Interviewer: The binder covers a surface of strands, loop residues and one side of a helix on the Mop domain of ModC, the molybdenum import ATP-binding protein of Mesorhizobium japonicum.

The target sequence is: GLSALNILPGTIVAISPGEGPAVEVGIDCNGATVLARITEQSRQALELRLGGNVFAVVKTVSFDRAN

The starting antibody Fv is: VH: QVQLQQSGPRLVRPSQTLSLTCAISGDSISKDNVAWSWIRQSPSRGLEWLGRTSFEGKWQNDYAVSVKSRITVNPDTSRNQFTLQLNSVTPEDTALYYCARELYKGRSGFFDYWGQGTLVTVSS VL: QSALTQPASVSGSPGQSITISCTGTSSDIGGRNGVSWYQQHPDKAPKVLLYDNSKRPSGVSSRFSGSKSGNTASLTISGLQAEDQADYHCSSLDSNFNQVFGGGTKLTVL

Predicted complex (target, then binder):
């Protein structure tokens, strides 16, 4: 399909500064690390912390080819 | 090489505040994916993690339930050090106190560098 | 009282293997967070032997190995040597990422 949501339970195992307002968050999803880039404002609003349990929502990306 | 050097008084009277300092060399207190912890050791309780401070986009603290009403761990970025304050001490707080770097690798957190230890006695 | 249970003491002879257990609950050892093991000689700070259940930092002998099953982690020391006589501590992150330690095990090499 065009967009399929994969909801993966995970635990935050890394939080580090990114460029500008960005914060990089590493999430362990059953042994696989998912990297996310969010704003510090979003991190605070969602109360994301090392060791916090989250659900990572991963979309299947579709591309229209020009040829 | 990372080194942790502890300082602070070794005798504290009951009801006062125990204060210890851990100076860091060879690393930055603001390093990603580490935390800076205080751990104590006594014959009756063994090793006991007390709490940590960590930079996770902003400074965060986590404290053991047993002491969380009395403890503060503060980073000092300008001096590259962190402190322990434990309020309202009793003789049961007599212990050998360590600071340690807590390194995270995935879902593992472990203490790879330790200070030299400070024996603190709480007595009248 | 410690959150994780270790035997108070174990003993072995040079050349033998010994195993030290560390038992917790589903909220610590039984979860997905890795177990660490520390060796502590008298009057010294602890030194990490293993992290993430079984991984050795650089400089730690392959005689030290670890495993975890259910709510119990194990440290095995093979080819026991006199210098292995020390206290051994386990730790784990609990479900809140707070550290918990075992009560410690004194290993005597006879």
């Amino acid at each position: 399909g065009l967009s399929a949501l994969n909801i993966l339970p995970g635990t935050i195992v890394a939080i580090s500064p990114g460029e500008g307002p960005a914060v990089e968050v590493g999430i362990d999803c059953n042994g696989a690390t998912v990297l996310a880039r969010i704003t510090e404002q979003s991190r605070q609003a969602l109360e994301l912390r090392l060791g916090g349990n989250v659900f990572a929502v991963v979309k299947t990306v579709s591309f229209d080819r020009a040829n | 090489q990372v080194q942790l050097q502890q300082s602070g008084p070794r005798l504290v009277r009951p009801s006062q505040t125990l204060s210890l300092t851990c100076a860091i060399s060879g690393d930055s207190i603001s390093k990603d994916n580490v935390a800076w912890s205080w751990i104590r050791q006594s014959p009756s309780r063994g090793l006991e993690w007390l709490g940590r401070t960590s930079f996770e986009g902003k400074w965060q603290n986590d404290y053991a339930v047993s002491v969380k009403s009395r403890i503060t761990v503060n980073p000092d970025t300008s001096r590259n050090q962190f402190t322990l304050q434990l309020n309202s001490v009793t003789p049961e707080d007599t212990a050998l106190y360590y600071c340690a770097r807590e390194l995270y690798k995935g879902r593992s957190g472990f203490f790879d560098y330790w200070g030299q230890g400070t024996l603190v006695t709480v007595s009248s | 009282q410690s959150a994780l249970t270790q035997p108070a003491s174990v003993s072995g002879s040079p050349g033998q293997s010994i195993t030290i257990s560390c038992t917790g609950t589903s909220s610590d050892i039984g979860g997905r967070n890795g177990v660490s093991w520390y060796q502590q000689h008298p009057d010294k700070a602890p030194k990490v032997l293993l992290y993430d259940n079984s991984k050795r930092p650089s400089g730690v002998s392959s005689r030290f190995s670890g495993s975890k099953s259910g709510n119990t982690a194990s440290l095995t020391i093979s080819g026991l040597q006199a210098e292995d006589q020390a206290d051994y501590h386990c730790s784990s992150l609990d479900s809140n990422f707070n550290q918990v330690f075992g009560g410690g095990t004194k290993l005597t090499v006879l």

Designer: Every structure and binding effect here comes from computation, not experiment. HC and LC mark the binder's heavy and light chains, and residues without either label are the target's. Numbering is sequential along each chain.

Interviewer: Describe the binding consequence of LC Asn33Arg.

Designer: A large predicted improvement. The start has no reliable pose, whereas LC Arg33 hydrogen-bonds to the Gly51 backbone, and its long side chain may help anchor the loop. This variant becomes the reference, the best design so far.

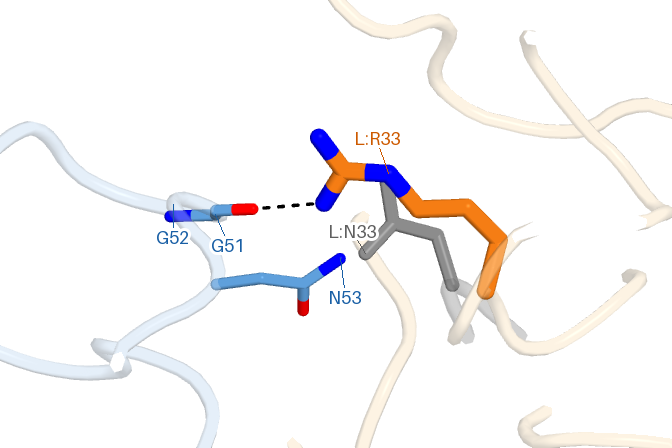
LC Asn33Arg near Gly51, Gly52 and Asn53, with the old binder overlaid on the new pose, the old side chain gray, the new orange and target residues blue. These views use one predicted model apiece and draw its polar contacts as dashes; the text goes by what most predictions agree on, which may be fewer bonds.

Interviewer: Suppose I introduce HC Gln60Thr. What happens to binding?

Designer: Predicted binding decreases sharply. Glutamine rests against Arg49, which threonine only grazes, probably because it is shorter. HC Asp32 also loses its backbone bond to Ile15. The reference stays.

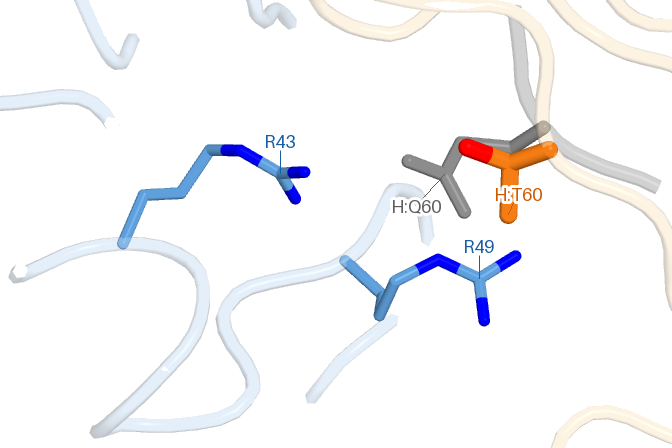
HC Gln60Thr beside Arg43 and Arg49.

Interviewer: Do HC Asp32Tyr and HC Glu56Asp make this a weaker binder?

Designer: Yes, far weaker in the prediction, so neither is kept. HC Tyr32 touches Ile15 and Pro17 but lacks the backbone bond. HC Glu56 has a salt bridge to Arg49 and a hydrogen bond to the Leu50 backbone, while the shorter aspartate pairs with Arg43 instead. The pose shifts, and either mutation could be responsible.

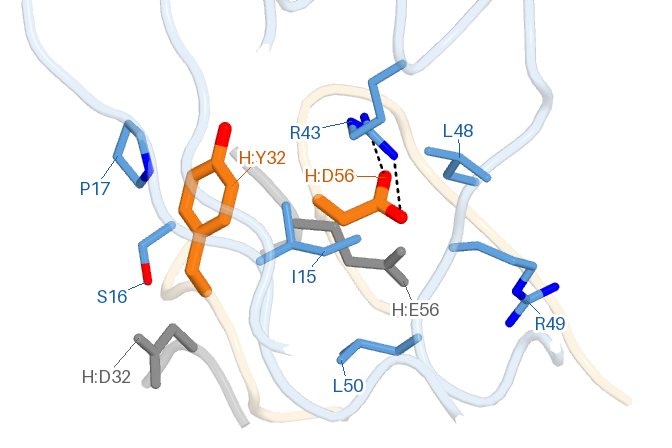
HC Glu56Asp and HC Asp32Tyr with Ile15, Pro17, Arg43, Arg49 and Leu50.

Interviewer: Do HC Asp32Ser and LC Arg33Tyr improve complementarity?

Designer: No, modelled binding worsens greatly. The reference bonds to the backbones of Ile15 and Gly51 from these positions, but the variant has no dependable pose to interpret. It is dropped.

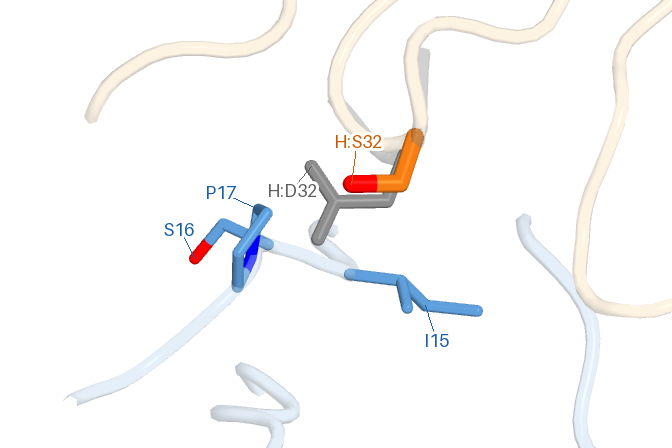
HC Asp32Ser near Ile15, Ser16 and Pro17, with the old binder overlaid on the new pose.

Interviewer: Evaluate HC Asp32Ser, HC Lys58Arg and LC Phe97Tyr: better, worse or equivalent?

Designer: A slightly better predicted binder, and the new reference. HC Ser32 preserves the Ile15 bond and Ser16 contact. HC Arg58 lies against Glu40, which lysine hardly reaches, though it also nears the positive Arg43. LC Tyr97 still covers Arg49 and Gly52 but eases off Gly51. No single mutation can take the credit.

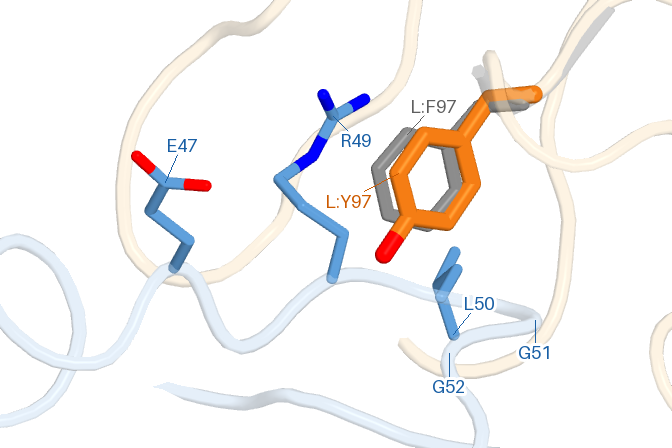
LC Phe97Tyr with Arg49, Gly51 and Gly52.

Interviewer: In brief, what is the consequence of HC Gly57Met?

Designer: Essentially none is predicted. Glycine skims Ile15, Ser16 and Pro17, while methionine presses against them and against Val23, Glu40 and Arg43. However, HC Ser32 loses its Ile15 bond and HC Phe55 leaves Pro17, which may cancel the gain. The reference stands.

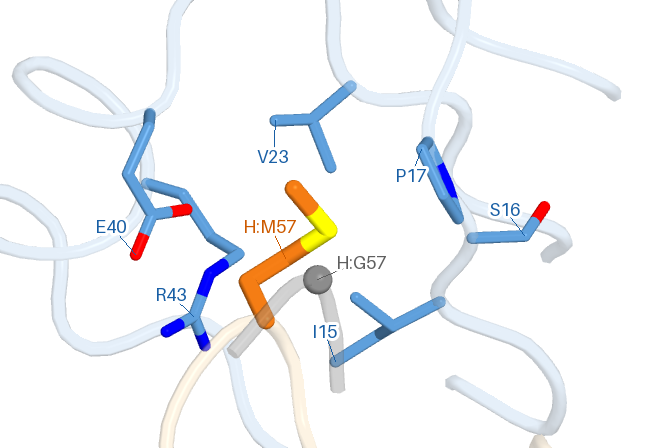
HC Gly57Met among Ile15, Ser16, Pro17, Val23, Glu40 and Arg43.

Interviewer: What happens if I introduce HC Ser54Ala and HC Gln60Arg?

Designer: Computed binding stays about level, and the reference is unchanged. HC position 54 is peripheral with either residue. HC Arg60 keeps glutamine's contact with Arg49, despite bringing positive charge near it and Arg43, while HC Glu56 loses its salt bridge. The contacts don't explain why this costs so little.

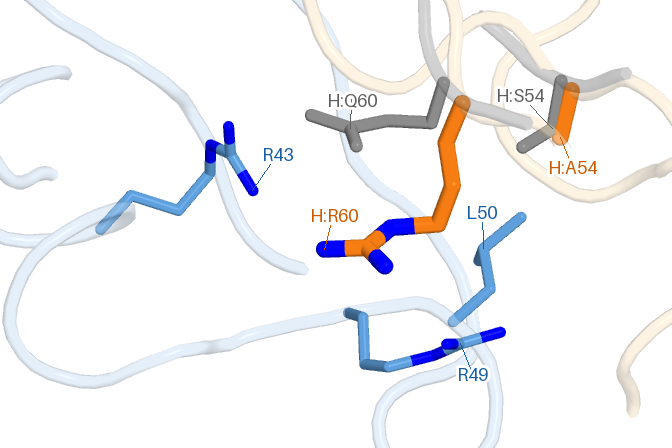
HC Gln60Arg and HC Ser54Ala near Arg43, Arg49 and Leu50.

Interviewer: Do HC Ser32Tyr, HC Glu56Asp and HC Arg58Lys weaken binding?

Designer: Yes, it is predicted to be weaker, so none carries forward. Tyrosine gives up the Ile15 backbone bond, lysine leaves Glu40, and aspartate again trades Ile15, Arg49 and Leu50 for Arg43. Reach may matter as well as charge at HC position 56, though that mutation is not isolated.

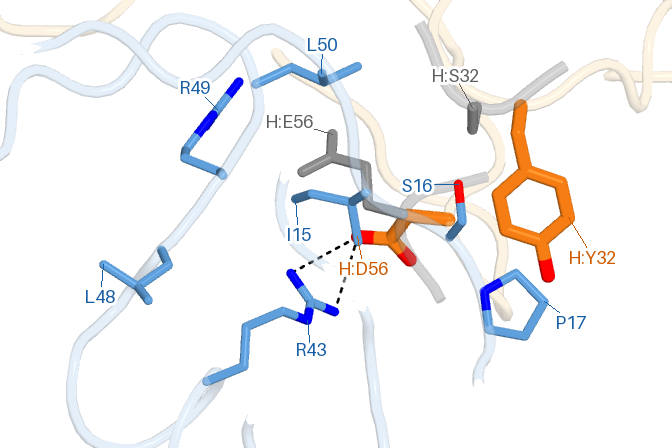
HC Glu56Asp and HC Ser32Tyr with Ile15, Pro17, Arg43, Arg49 and Leu50.

Interviewer: Do HC Lys105Leu, HC Arg107Ser and LC Arg33Thr improve the fit?

Designer: No, expected binding is far worse, with no trustworthy pose. In the reference, which stays, HC Lys105 and HC Arg107 merely brush Val13 and Thr11. That makes losing LC Arg33 and its Gly51 bond the likelier cause, but three positive charges vanish together.

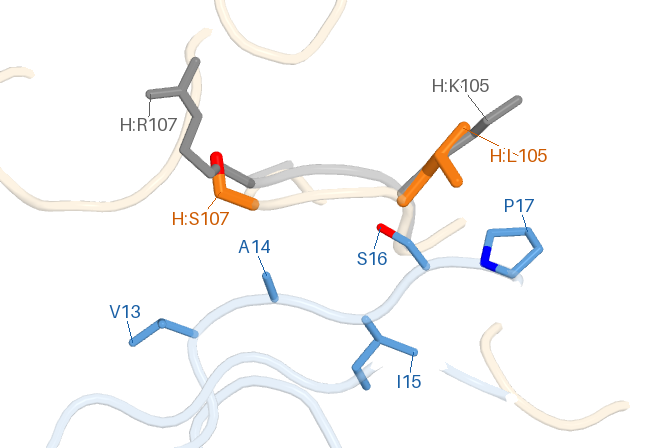
HC Lys105Leu and HC Arg107Ser near Val13 through Pro17, with the old binder overlaid on the new pose.

Interviewer: Is HC Asn33Ile with LC Arg33Tyr better, worse or equivalent?

Designer: A far worse binder in the model, and not kept. HC Asn33 sits against Ala14, whereas isoleucine meets Ile15, Pro17, Val23 and Arg43 in a different pose. LC Tyr33 touches Leu50 and still bonds to Gly51, so that bond alone seems unable to hold the original arrangement.

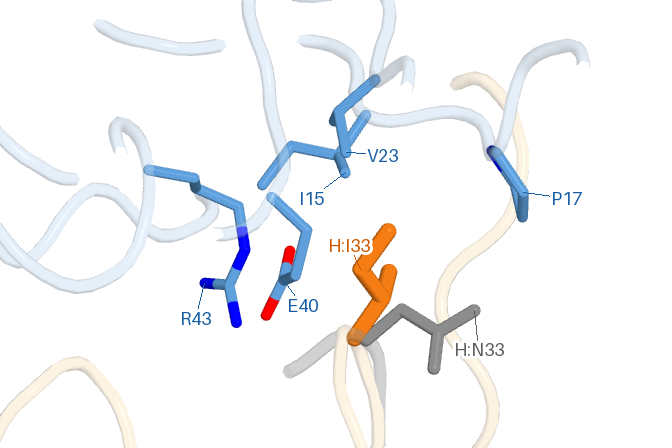
HC Asn33Ile with Ile15, Pro17, Val23 and Arg43, the old binder overlaid on the new pose.

Interviewer: Sum up the effect of HC Ser32Leu, HC Gln60Glu and LC Leu93His.

Designer: A large predicted decline. HC Glu60 adds salt bridges to Arg43 and Arg49, but HC Leu32 loses the Ile15 backbone bond, and LC His93 loses leucine's faint touch on Gly51. Matching the target's charge apparently cannot offset the other changes. The reference holds.

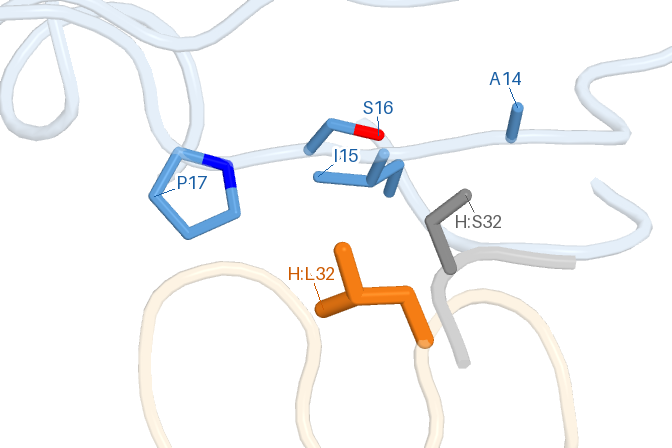
HC Ser32Leu beside Ala14, Ile15, Ser16 and Pro17.

Interviewer: Say I introduce HC Asn33Trp. What does binding do?

Designer: It is predicted to fall steeply. Tryptophan exchanges the Ala14 contact for Ile15, Ser16, Pro17, Val23 and Arg43, plus a hydrogen bond to Glu40. As with isoleucine, the pose differs, suggesting that hydrophobic bulk here suits the reference pose poorly. Asparagine stays.

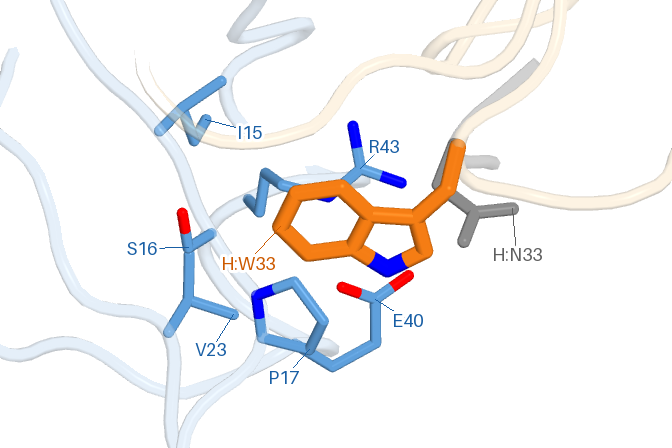
HC Asn33Trp with Ile15, Pro17, Val23, Glu40 and Arg43, the old binder overlaid on the new pose.

Interviewer: Do HC Val34Gly, HC Arg58Ser and HC Tyr104Phe make a weaker binder?

Designer: No, computed binding is about unchanged, and the reference remains. HC position 34 only skirts Leu50 either way. HC Ser58 replaces arginine's packing with hydrogen bonds to Glu40 and Arg43. HC Phe104 covers Val13, Leu50 and Gly51 as tyrosine does, so the ring probably matters more than the hydroxyl.

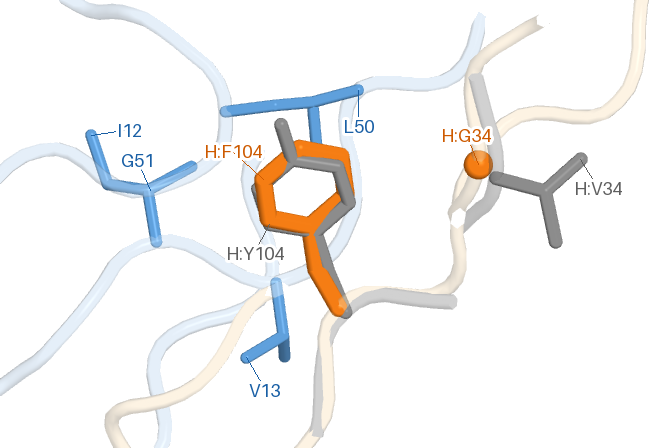
HC Tyr104Phe and HC Val34Gly near Val13, Leu50 and Gly51.

Interviewer: Is complementarity improved by HC Arg58Lys and LC Leu93Phe?

Designer: No, predicted binding worsens, and both are set aside. Lysine loosens the Glu40 contact. LC Phe93 sits more firmly on Gly51 than leucine does, but LC Arg33 loses its bond there, perhaps through crowding.

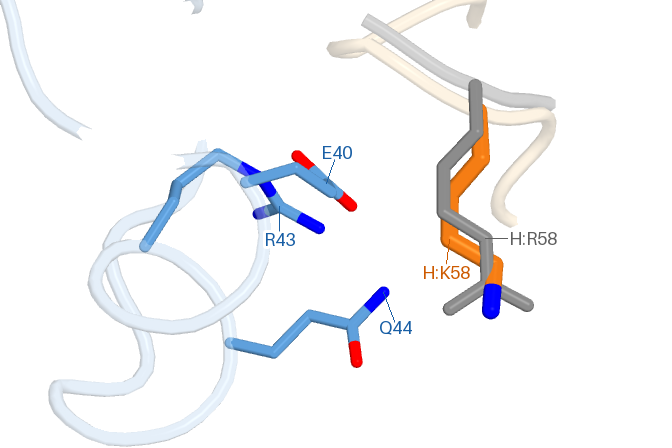
HC Arg58Lys facing Glu40, Arg43 and Gln44.

Interviewer: Evaluate HC Ser32Trp with LC Tyr97Asn.

Designer: A worse predicted binder, so the reference stays. Tryptophan spreads over Ile15, Ser16 and Pro17 but forfeits the backbone bond, as tyrosine and leucine do. LC Asn97 bonds to the Leu50 backbone and touches Gly51, giving up the ring's contacts with Arg49 and Gly52. Either loss could matter.

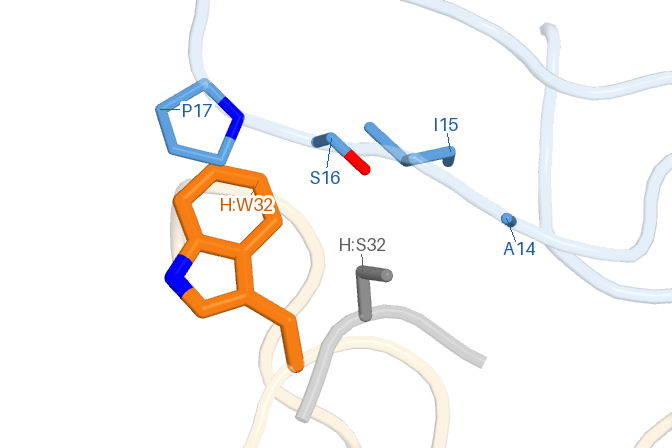
HC Ser32Trp beside Ala14, Ile15, Ser16 and Pro17.

Interviewer: Briefly describe the consequence of HC Ser54Ala and HC Gly57Val.

Designer: A slight predicted improvement, making this the reference. HC Ala54 stays peripheral, near Leu50. HC Val57 reaches Val23 and Glu40, which glycine cannot, although HC Arg58 leaves Glu40. Unlike methionine, valine leaves the HC Ser32 and HC Phe55 contacts intact. That may explain the gain, but valine is not tested alone.

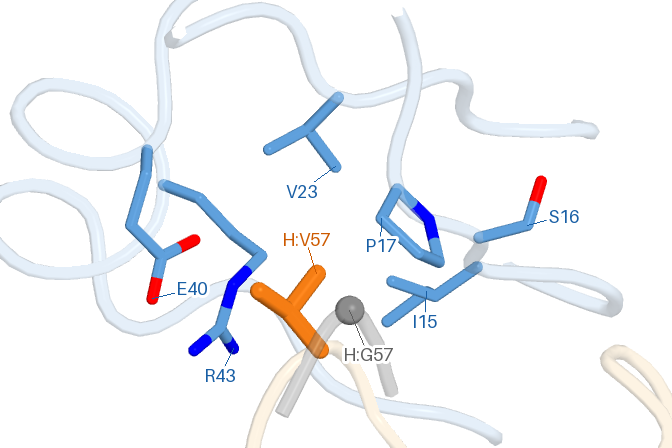
HC Gly57Val among Ile15, Pro17, Val23, Glu40 and Arg43.

Interviewer: What if I introduce HC Val34Ala, HC Gln60Glu and LC Arg33Tyr?

Designer: Modelled binding drops sharply, and none is kept. HC Ala34 still grazes Leu50, HC Glu60 still lies along Arg49, and LC Tyr33 keeps the Gly51 bond while adding Asn53. Such similar contacts explain little. Both charge changes make the binder more negative, which might contribute.

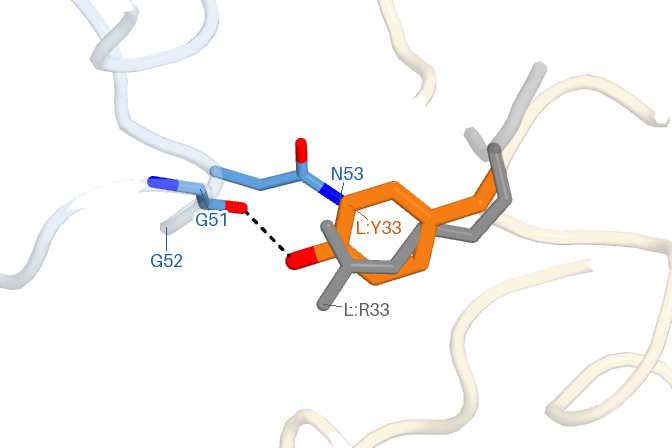
LC Arg33Tyr near Gly51, Gly52 and Asn53.

Interviewer: Do HC Lys105Met, LC Arg33Leu and LC Leu93Thr weaken binding?

Designer: Yes, greatly, by prediction, so the reference stands. HC Met105 remains marginal at Val13, and LC Thr93 makes no lasting contact. LC Leu33 touches Thr11, but its side chain cannot hydrogen-bond to Gly51. HC Glu56 also loses its bonds to Arg43 and Leu50. These polar losses plausibly add up.

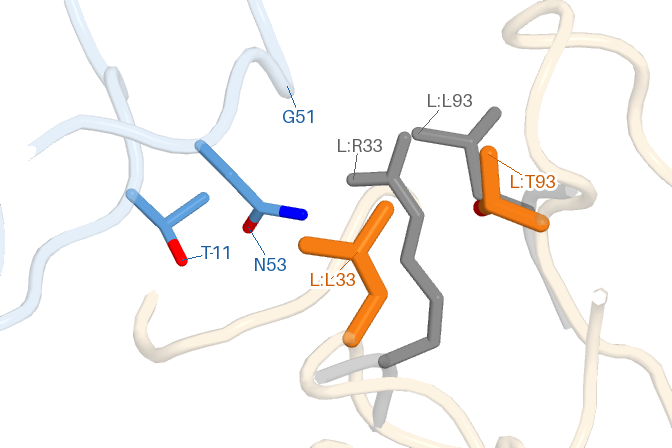
LC Arg33Leu and LC Leu93Thr with Thr11, Gly51 and Asn53.

Interviewer: Which design ranks best overall?

Designer: The one carrying LC Asn33Arg, LC Phe97Tyr, HC Asp32Ser, HC Ser54Ala, HC Gly57Val and HC Lys58Arg. Its interface is confidently modelled, and it is predicted to bind far better than the start.

Its sequence is: VH: QVQLQQSGPRLVRPSQTLSLTCAISGDSISKSNVAWSWIRQSPSRGLEWLGRTAFEVRWQNDYAVSVKSRITVNPDTSRNQFTLQLNSVTPEDTALYYCARELYKGRSGFFDYWGQGTLVTVSS VL: QSALTQPASVSGSPGQSITISCTGTSSDIGGRRGVSWYQQHPDKAPKVLLYDNSKRPSGVSSRFSGSKSGNTASLTISGLQAEDQADYHCSSLDSNYNQVFGGGTKLTVL

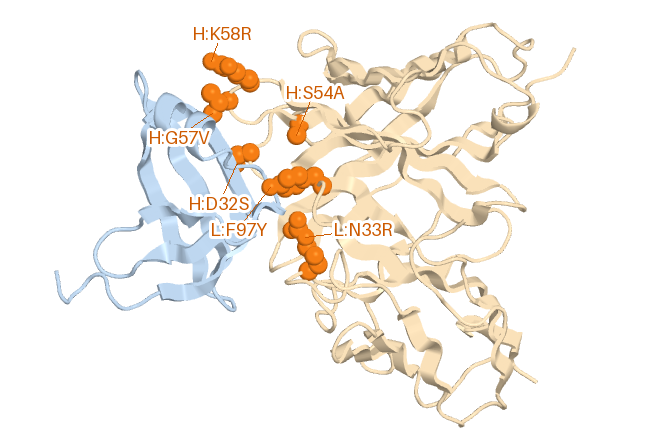
The final complex, with the target pale blue, the binder pale orange and side chains that differ from the start as orange spheres.

Interviewer: What does this target want from a binder?

Designer: The predictions favor hydrogen bonds to its exposed backbone. The clearest case is arginine at LC position 33, bonding to Gly51. Every variant replacing it fares far worse, though always with other mutations. Alongside it, LC Arg32 bonds to Pro9, HC Glu56 to Leu50, and a small residue at HC position 32 to Ile15.

Around those bonds, the models favor aromatic rings, with HC Phe55 on Pro17, HC position 104 over Val13 and Leu50, and LC position 97 over Arg49 and Gly52. Arg49 also takes a salt bridge from framework HC Asp62 and contact from a long side chain such as HC Gln60. A compact valine at HC position 57 appears to suit Val23.

The predictions argue against bulky hydrophobic residues at HC positions 32 and 33, threonine at HC position 60 and, less certainly, glutamate there or aspartate at HC position 56. Extra packing or salt bridges bring no predicted gain when the existing backbone bonds are displaced.